Designing a minibinder against an Arenibacter winged helix-turn-helix regulator

The chemical problem at this site was to cover a largely helical surface where leucine, isoleucine and tryptophan side chains lay among lysines, arginine and aspartates. A partner had to bury the nonpolar groups without stranding the charges. The target was a winged helix-turn-helix transcriptional regulator from Arenibacter, possibly a single domain of it, and the binder was a helical protein of 92 residues.

Target sequence: MNLIGTKWKPLILFHLLEGALRSGILQKKIPGISNKMFTQTVRELEKDGLISRKVFPVVPPRVEYRLSNRGKSLENILRSLDTWGSNDCQN

Starting binder: SEEAAERARLLRAIRRLLEAARRRFGISEEDVEEGVRRARGLSAKYLRALLRALRRFYREIAKSKIGRDLAADLFTWGMGYLIERAERAQRQ

Modelled complex:
């Protein structure tokens, strides 16, 4: 149960390694995530202190996410997950 | 059979790694048992791939300075991700 519900966190963190992303763009980079699950997951990551949310004072409001300094420190760890598909599951 | 013997060896190695993560990072015994349970559904091919990925992930967390509580969370999140990737790859 807990293992299934947490798979979205490393994916969100991984995509933010390249820099801040608008909320909609970040969500599109994660195929299969629902609006509800995306919102819940970013709130949890924010509570964990790993990302921050910025609302720009424009009309309509623009929301961006970025890694916090603590989140940035995870780069090598997060990138180690990325090599799985190409190197570990060769047919 | 050779497949069954190899699977048993790989499952023992995976269990040992998850127990090391329990001791070092503080992941729960429940997560160790759930990880082993799900891994039992994999062929030897995908168990080898999973073990390699878990070892690499363990090493990256172990050499980091991120603190024990974050290490436990991160290992749990990454373990779930890697197991799901292996399960999905096997189904294809």

All structures and binding outcomes here were computed by a model, and none was measured in an experiment. Each round altered the template, meaning the best design up to that point, and was compared with it. Substitutions always refer to the binder, and the target's residues are labelled as such.

Round 1. E84→Y, in helix 4, replaced a glutamate that lay against target K7 and formed a salt bridge with it. The substitution was expected to enhance affinity and entered the template. The tyrosine kept the packing without the charge pair, and binder Y81 now reached that lysine too, while binder E60 gained target S80 and binder W77 gained target D48. An aromatic face along the lysine's hydrocarbon stem was perhaps worth more than the salt bridge.

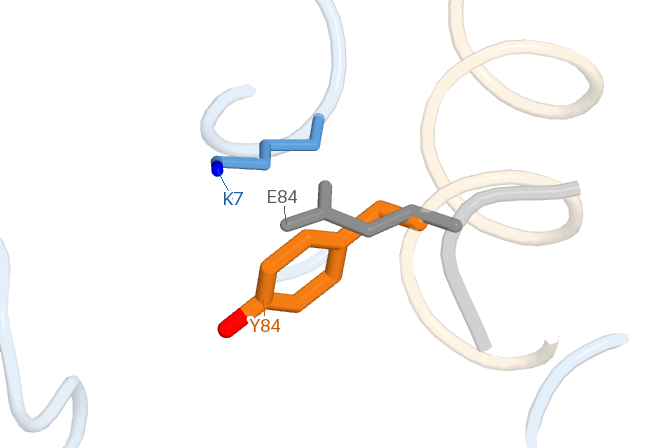
E84→Y beside target K7, with the old side chain gray, the new one orange and the target's residues blue. These views use one predicted model apiece and draw its polar contacts as dashes; the text follows the consensus of the predictions, so the two can differ.

Round 2. L82→F and I83→V changed neighbors in helix 4. The leucine had rested on target L81 and W84, while the isoleucine only grazed target L3. The pair ranked worse and was dropped. F82 kept the leucine's partners, V83 made no lasting contact, and binder Y81 left target K7. The ring may have been an awkward fit, but the two effects could not be separated.

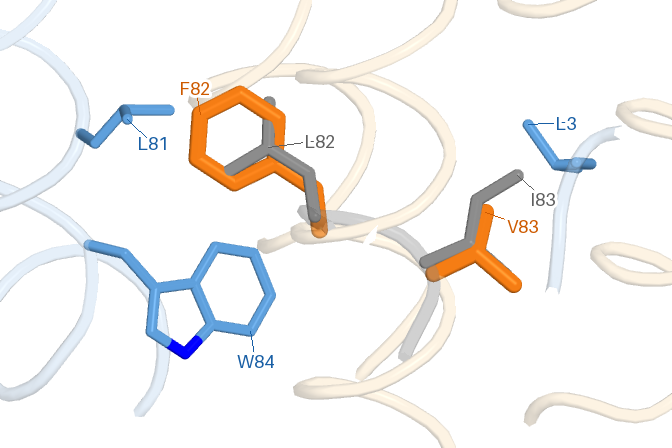
L82→F and I83→V with target L3, L81 and W84.

Round 3. L74→I, also in helix 4, altered a leucine that touched target L74 and I77. The predicted effect was negative, so the leucine stayed. Isoleucine reached target L74 but missed target I77, and binder W77 lost target D48. Since the two side chains are isomers, shape was the likely issue.

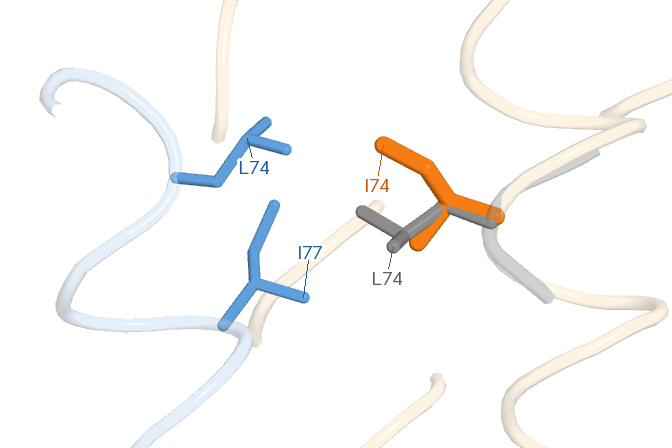
Binder L74→I with target L74 and I77.

Round 4. I61→S put a small polar residue in helix 3, where isoleucine had packed against target I77. It was computed to be unfavorable and was not kept. Serine scarcely reached that partner, and binder Y81 lost target K7. A new salt bridge between binder D69 and target R70 apparently did not repay the lost nonpolar cover.

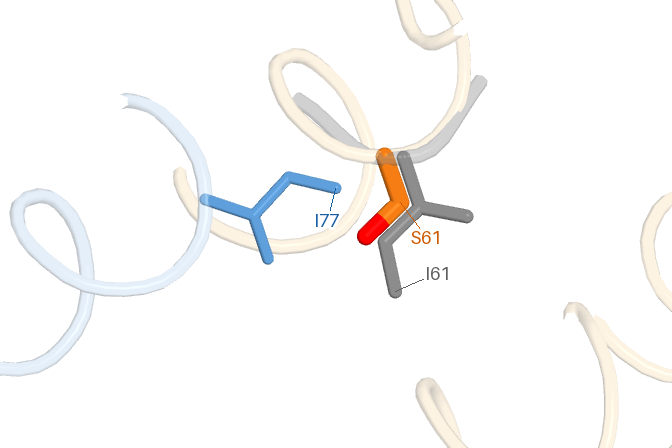
I61→S next to target I77.

Round 5. E30→R reversed a charge in helix 2, at a position with no persistent target contact. Predicted affinity was essentially unchanged, and the template stood. Arginine found no partner either, which probably explained the indifference.

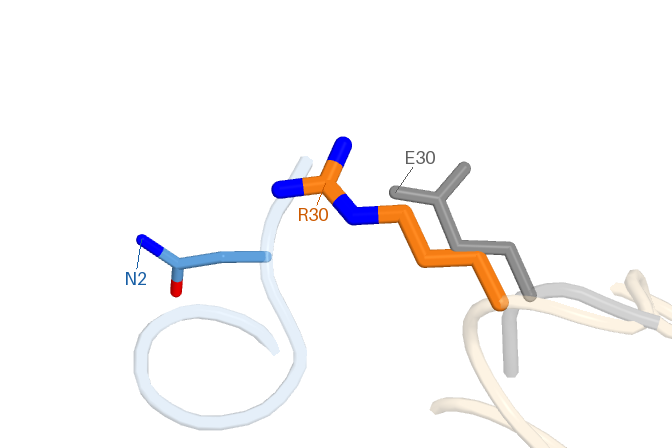
E30→R with target N2.

Round 6. R56→F removed a helix 3 arginine that hydrogen-bonded to target T83 and the backbone of target S80, and paired with target D88. This was expected to reduce affinity and was set aside. Phenylalanine merely leaned on target S80, and binder R52 lost its hydrogen bond to the backbone of target D88. A bulky nonpolar ring seemed ill suited to these polar surroundings.

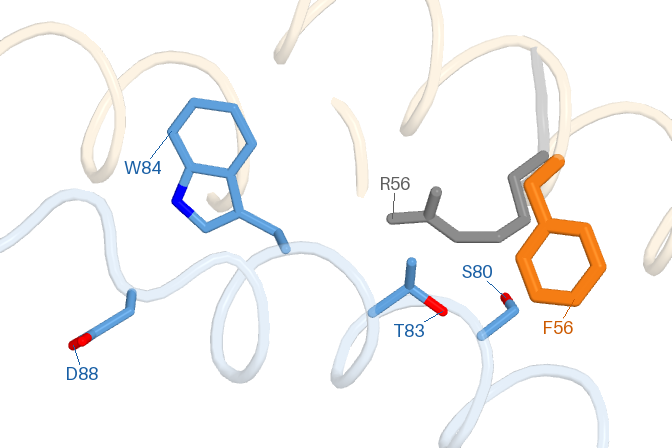
R56→F among target S80, T83, W84 and D88.

Round 7. R38→S in helix 2 came together with E60→R in helix 3. The old arginine had brushed target L3 and I4, and the glutamate had lain on target I77 and S80. The design ranked about level with the template, and neither substitution was retained. S38 only skimmed target L3, while R60 kept target I77 and hydrogen-bonded to the backbone of target N76. Binder D31 and T76 gained target M1, but binder M79 lost target L3, so gains and losses may have cancelled.

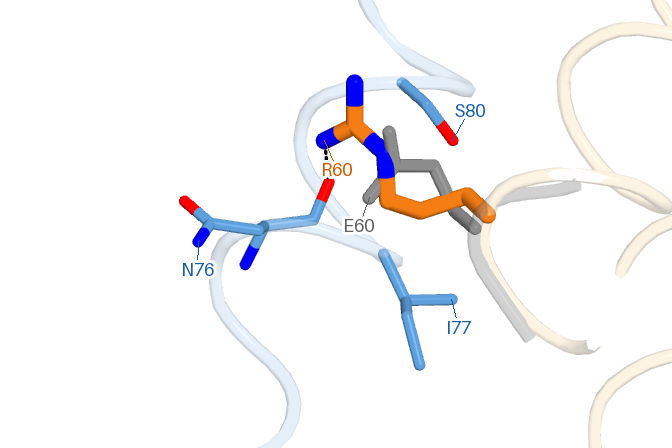
E60→R with target N76, I77 and S80.

Round 8. L70→D introduced a charge in helix 4, where leucine had packed against target L50 and R70. The predicted effect was strongly negative, and the substitution was discarded. Aspartate formed a salt bridge with target R70 but gave up the packing, and contacts with target S80 and K7 vanished elsewhere. Uncovering a leucine and placing a carboxylate near it probably cost far more than the ion pair returned.

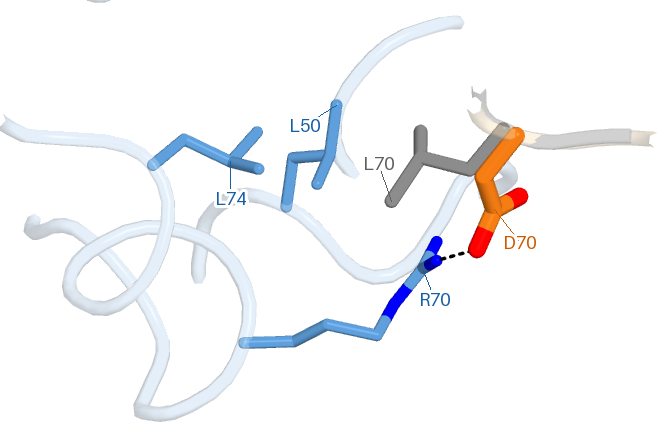
L70→D with target L50, R70 and L74.

Round 9. M79→I and Y84→L changed helix 4 residues that rested on target L3 and K7, respectively. Together they ranked far worse, and both were dropped. I79 hardly reached target L3, although L84 still touched target K7. The loss of methionine's reach, of the aromatic face, or of both could have been responsible.

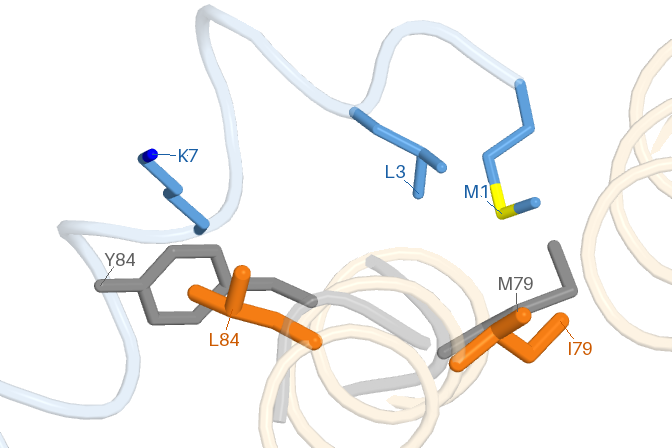
Y84→L and M79→I with target M1, L3 and K7.

Round 10. L82→I returned to the leucine lying on target L81 and W84, this time alone. It was computed to be unfavorable, leaving the template as it was. Isoleucine had the same partners, so the contacts did not explain the result. Branching close to the backbone may have suited the helix or the local fit less well.

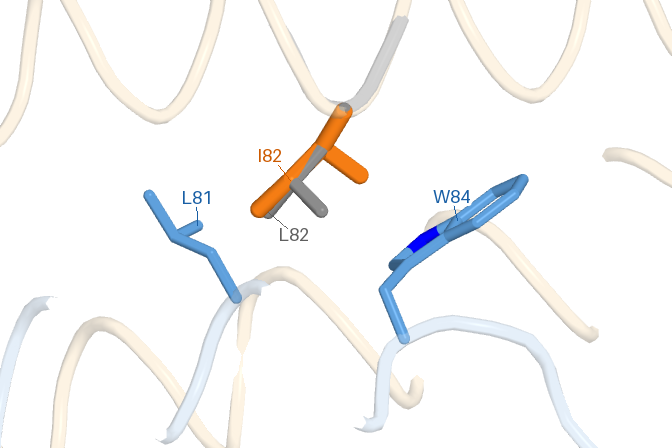
L82→I against target L81 and W84.

Round 11. Y81→N and L82→D made adjacent helix 4 positions polar. The tyrosine had spanned target K7, P10, L11 and L81, and the leucine had covered target L81 and W84. The pair was expected to reduce affinity greatly and was rejected. N81 made only glancing contact with target L81, D82 had no stable partner, and the binder shifted on the target, with binder A53 leaving target W84. The two original side chains had probably served jointly as a hydrophobic anchor.

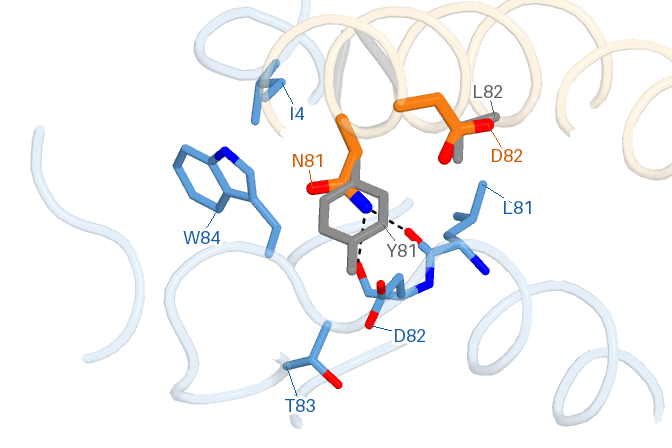
Y81→N and L82→D, with the old binder overlaid on the new pose, beside target I4, L81, D82, T83 and W84.

Round 12. D31→Y replaced a helix 2 aspartate that only just reached target L3. The predicted effect was positive, and this design became the template. Tyrosine packed against target L3 and hydrogen-bonded to the backbone of target M1. Binder E34 also gained a hydrogen bond to the backbone of target L3, and binder R38 and I83 settled against target I4. A ring with a polar tip plausibly suited this N-terminal stretch, which offered both nonpolar side chains and free backbone groups.

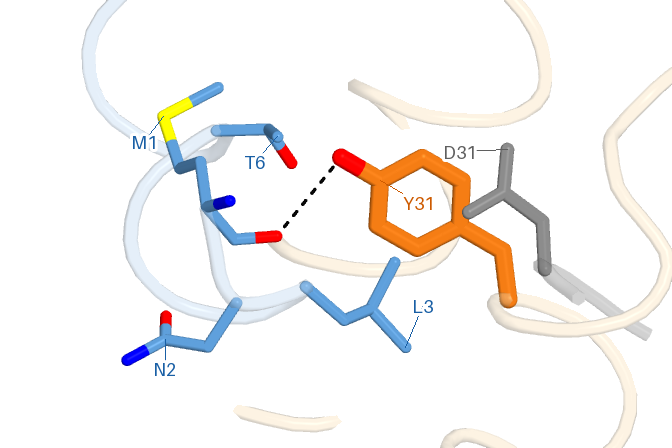
D31→Y with target M1, N2, L3 and T6.

Round 13. D69→E lengthened a helix 4 acid that had no steady partner in the template. It ranked worse and was not adopted. Glutamate made no regular contact either, but binder I66, in the preceding loop, lost target L74. Any cost was presumably indirect, through the seating of that loop.

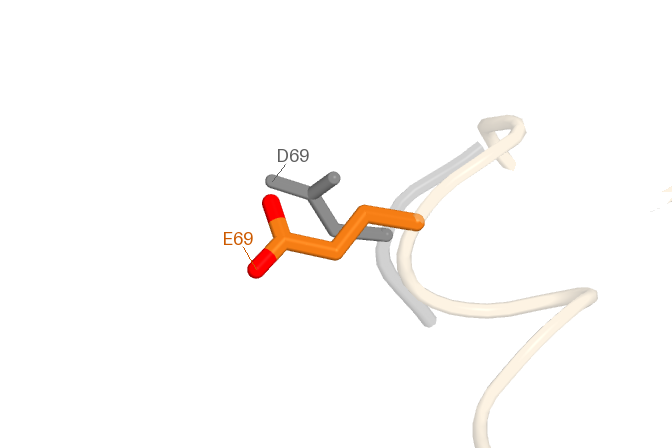
D69→E, with no target residue near enough to draw.

Round 14. R56→N in helix 3 and W77→G in helix 4 shortened two large side chains. The arginine had bonded to target S80, T83 and D88, and the tryptophan had lain across target T6, K9, P10, L45, D48 and L50. The combination was computed to be favorable, and both entered the template. Each new residue touched the target only lightly, but binder Y31 and T76 now packed against target T6, and binder D73 formed a salt bridge with target K9. Contacts with target C89 and R70 were lost. Removing bulk may have let helix 4 settle closer, although neither substitution was tested alone. Evidently the arginine's bonds were dispensable in this setting.

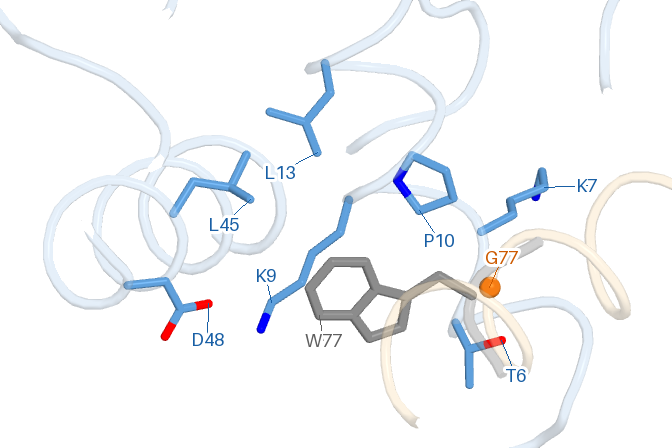
W77→G with target T6, K7, K9, P10, L13, L45 and D48.

Round 15. D73→R reversed the helix 4 charge that paired with target K9 while sitting near the like-charged target D48. The reversal was expected to reduce affinity, so aspartate remained. Arginine paired with target D48 but now faced the positive target K9, and binder Y81 lost target K7. The lysine seemed the more useful partner, though arginine's greater bulk may also have mattered.

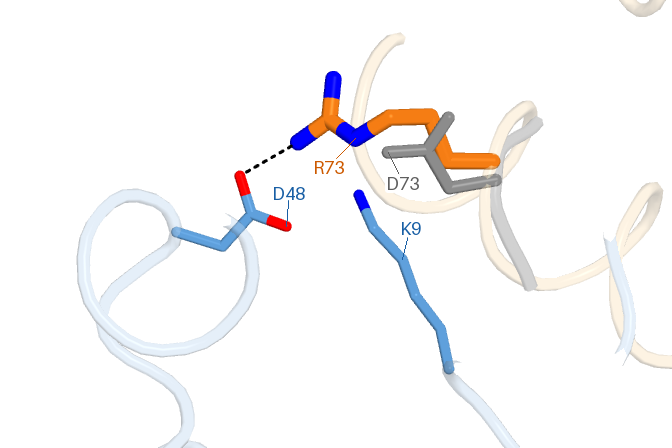
D73→R with target K9 and D48.

Round 16. R52→F replaced a helix 3 arginine that formed a salt bridge with target D88. The predicted effect was about neutral, and the template was unchanged. The ring made only faint contact with target T83, W84 and G85, suggesting that the lost ion pair had contributed little.

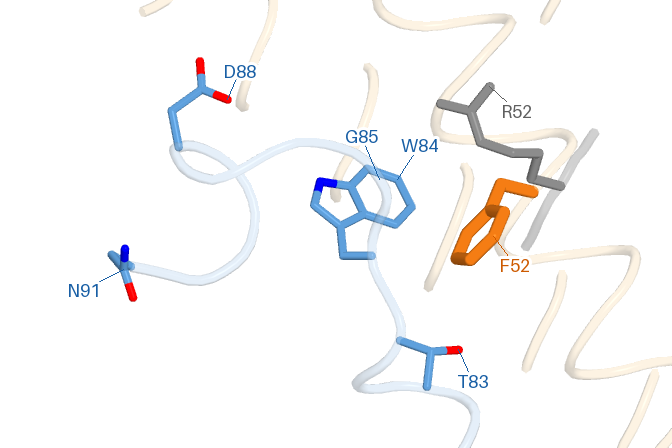
R52→F near target T83, W84, G85, D88 and N91.

Round 17. F57→Y in helix 3 and M79→L in helix 4 altered residues that covered target I77 and L81 in the first case and target L3 in the second. The design ranked much the same and was not carried forward. Both new side chains kept those partners, consistent with tolerance of these conservative exchanges, at least as a pair.

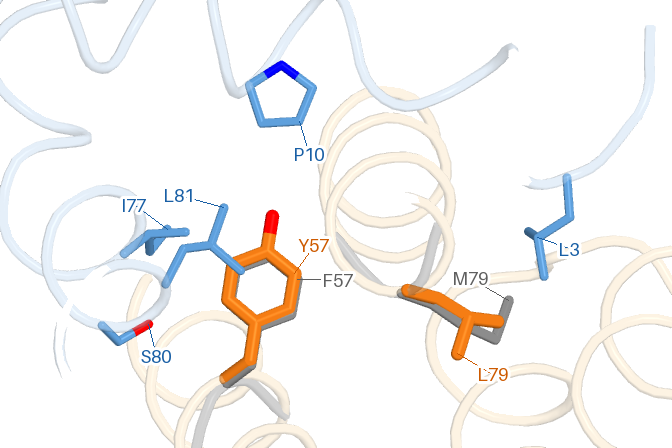
F57→Y and M79→L with target L3, P10, I77, S80 and L81.

Round 18. L74→F enlarged the helix 4 leucine whose partner was by then target L74 alone. It was computed to be unfavorable and was left out. The ring touched target P10, L13, L50 and L74, and binder L70 gained target D48, so wider contact did not mean a better fit. With isoleucine also ranking worse earlier, leucine's particular shape seemed to be preferred.

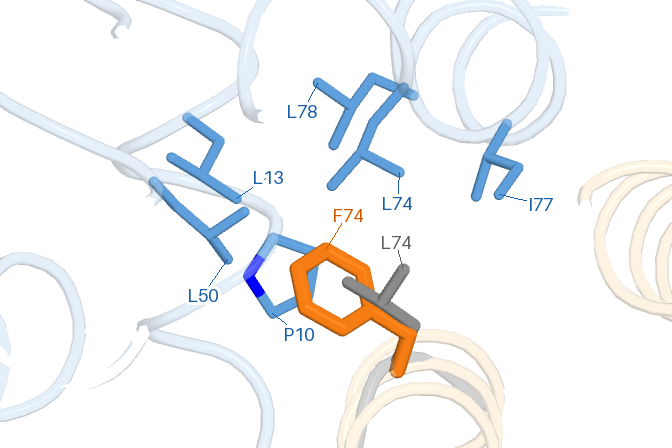
Binder L74→F among target P10, L13, L50, L74, I77 and L78.

The best design was the template from round 14, carrying D31→Y, R56→N, W77→G and E84→Y. It ranked far better than the start, and its interface was predicted with confidence.

Final binder: SEEAAERARLLRAIRRLLEAARRRFGISEEYVEEGVRRARGLSAKYLRALLRALRNFYREIAKSKIGRDLAADLFTGGMGYLIYRAERAQRQ

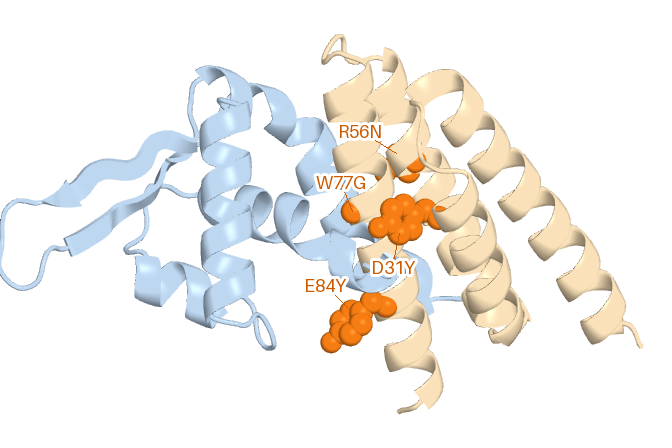
The whole final complex, with the target pale blue, the binder pale orange and side chains that differ from the start as orange spheres.

For this target, the predictions favored a well-fitted hydrophobic center. Binder Y81 and L82 covered target L11, L81 and W84, binder F57 and I61 covered target I77, and binder L70 and L74 covered target L50 and L74. Leucine was preferred at binder positions 70, 74 and 82 over every alternative tried. Around that center, the predictions favored tyrosine at binder 31 for the target's N-terminus, tyrosine at binder 84 against target K7, and aspartate at binder 73 facing target K9. Asparagine at binder 56 and glycine at binder 77 were favored as a pair, while binder 30 and 52 looked permissive.

The changes to avoid, by these predictions, were polar or charged residues in the hydrophobic center, isoleucine or phenylalanine in place of its well-seated leucines, phenylalanine at binder 56 and arginine at binder 73. Neither a new salt bridge nor a wider spread of contacts was enough in itself to improve predicted affinity.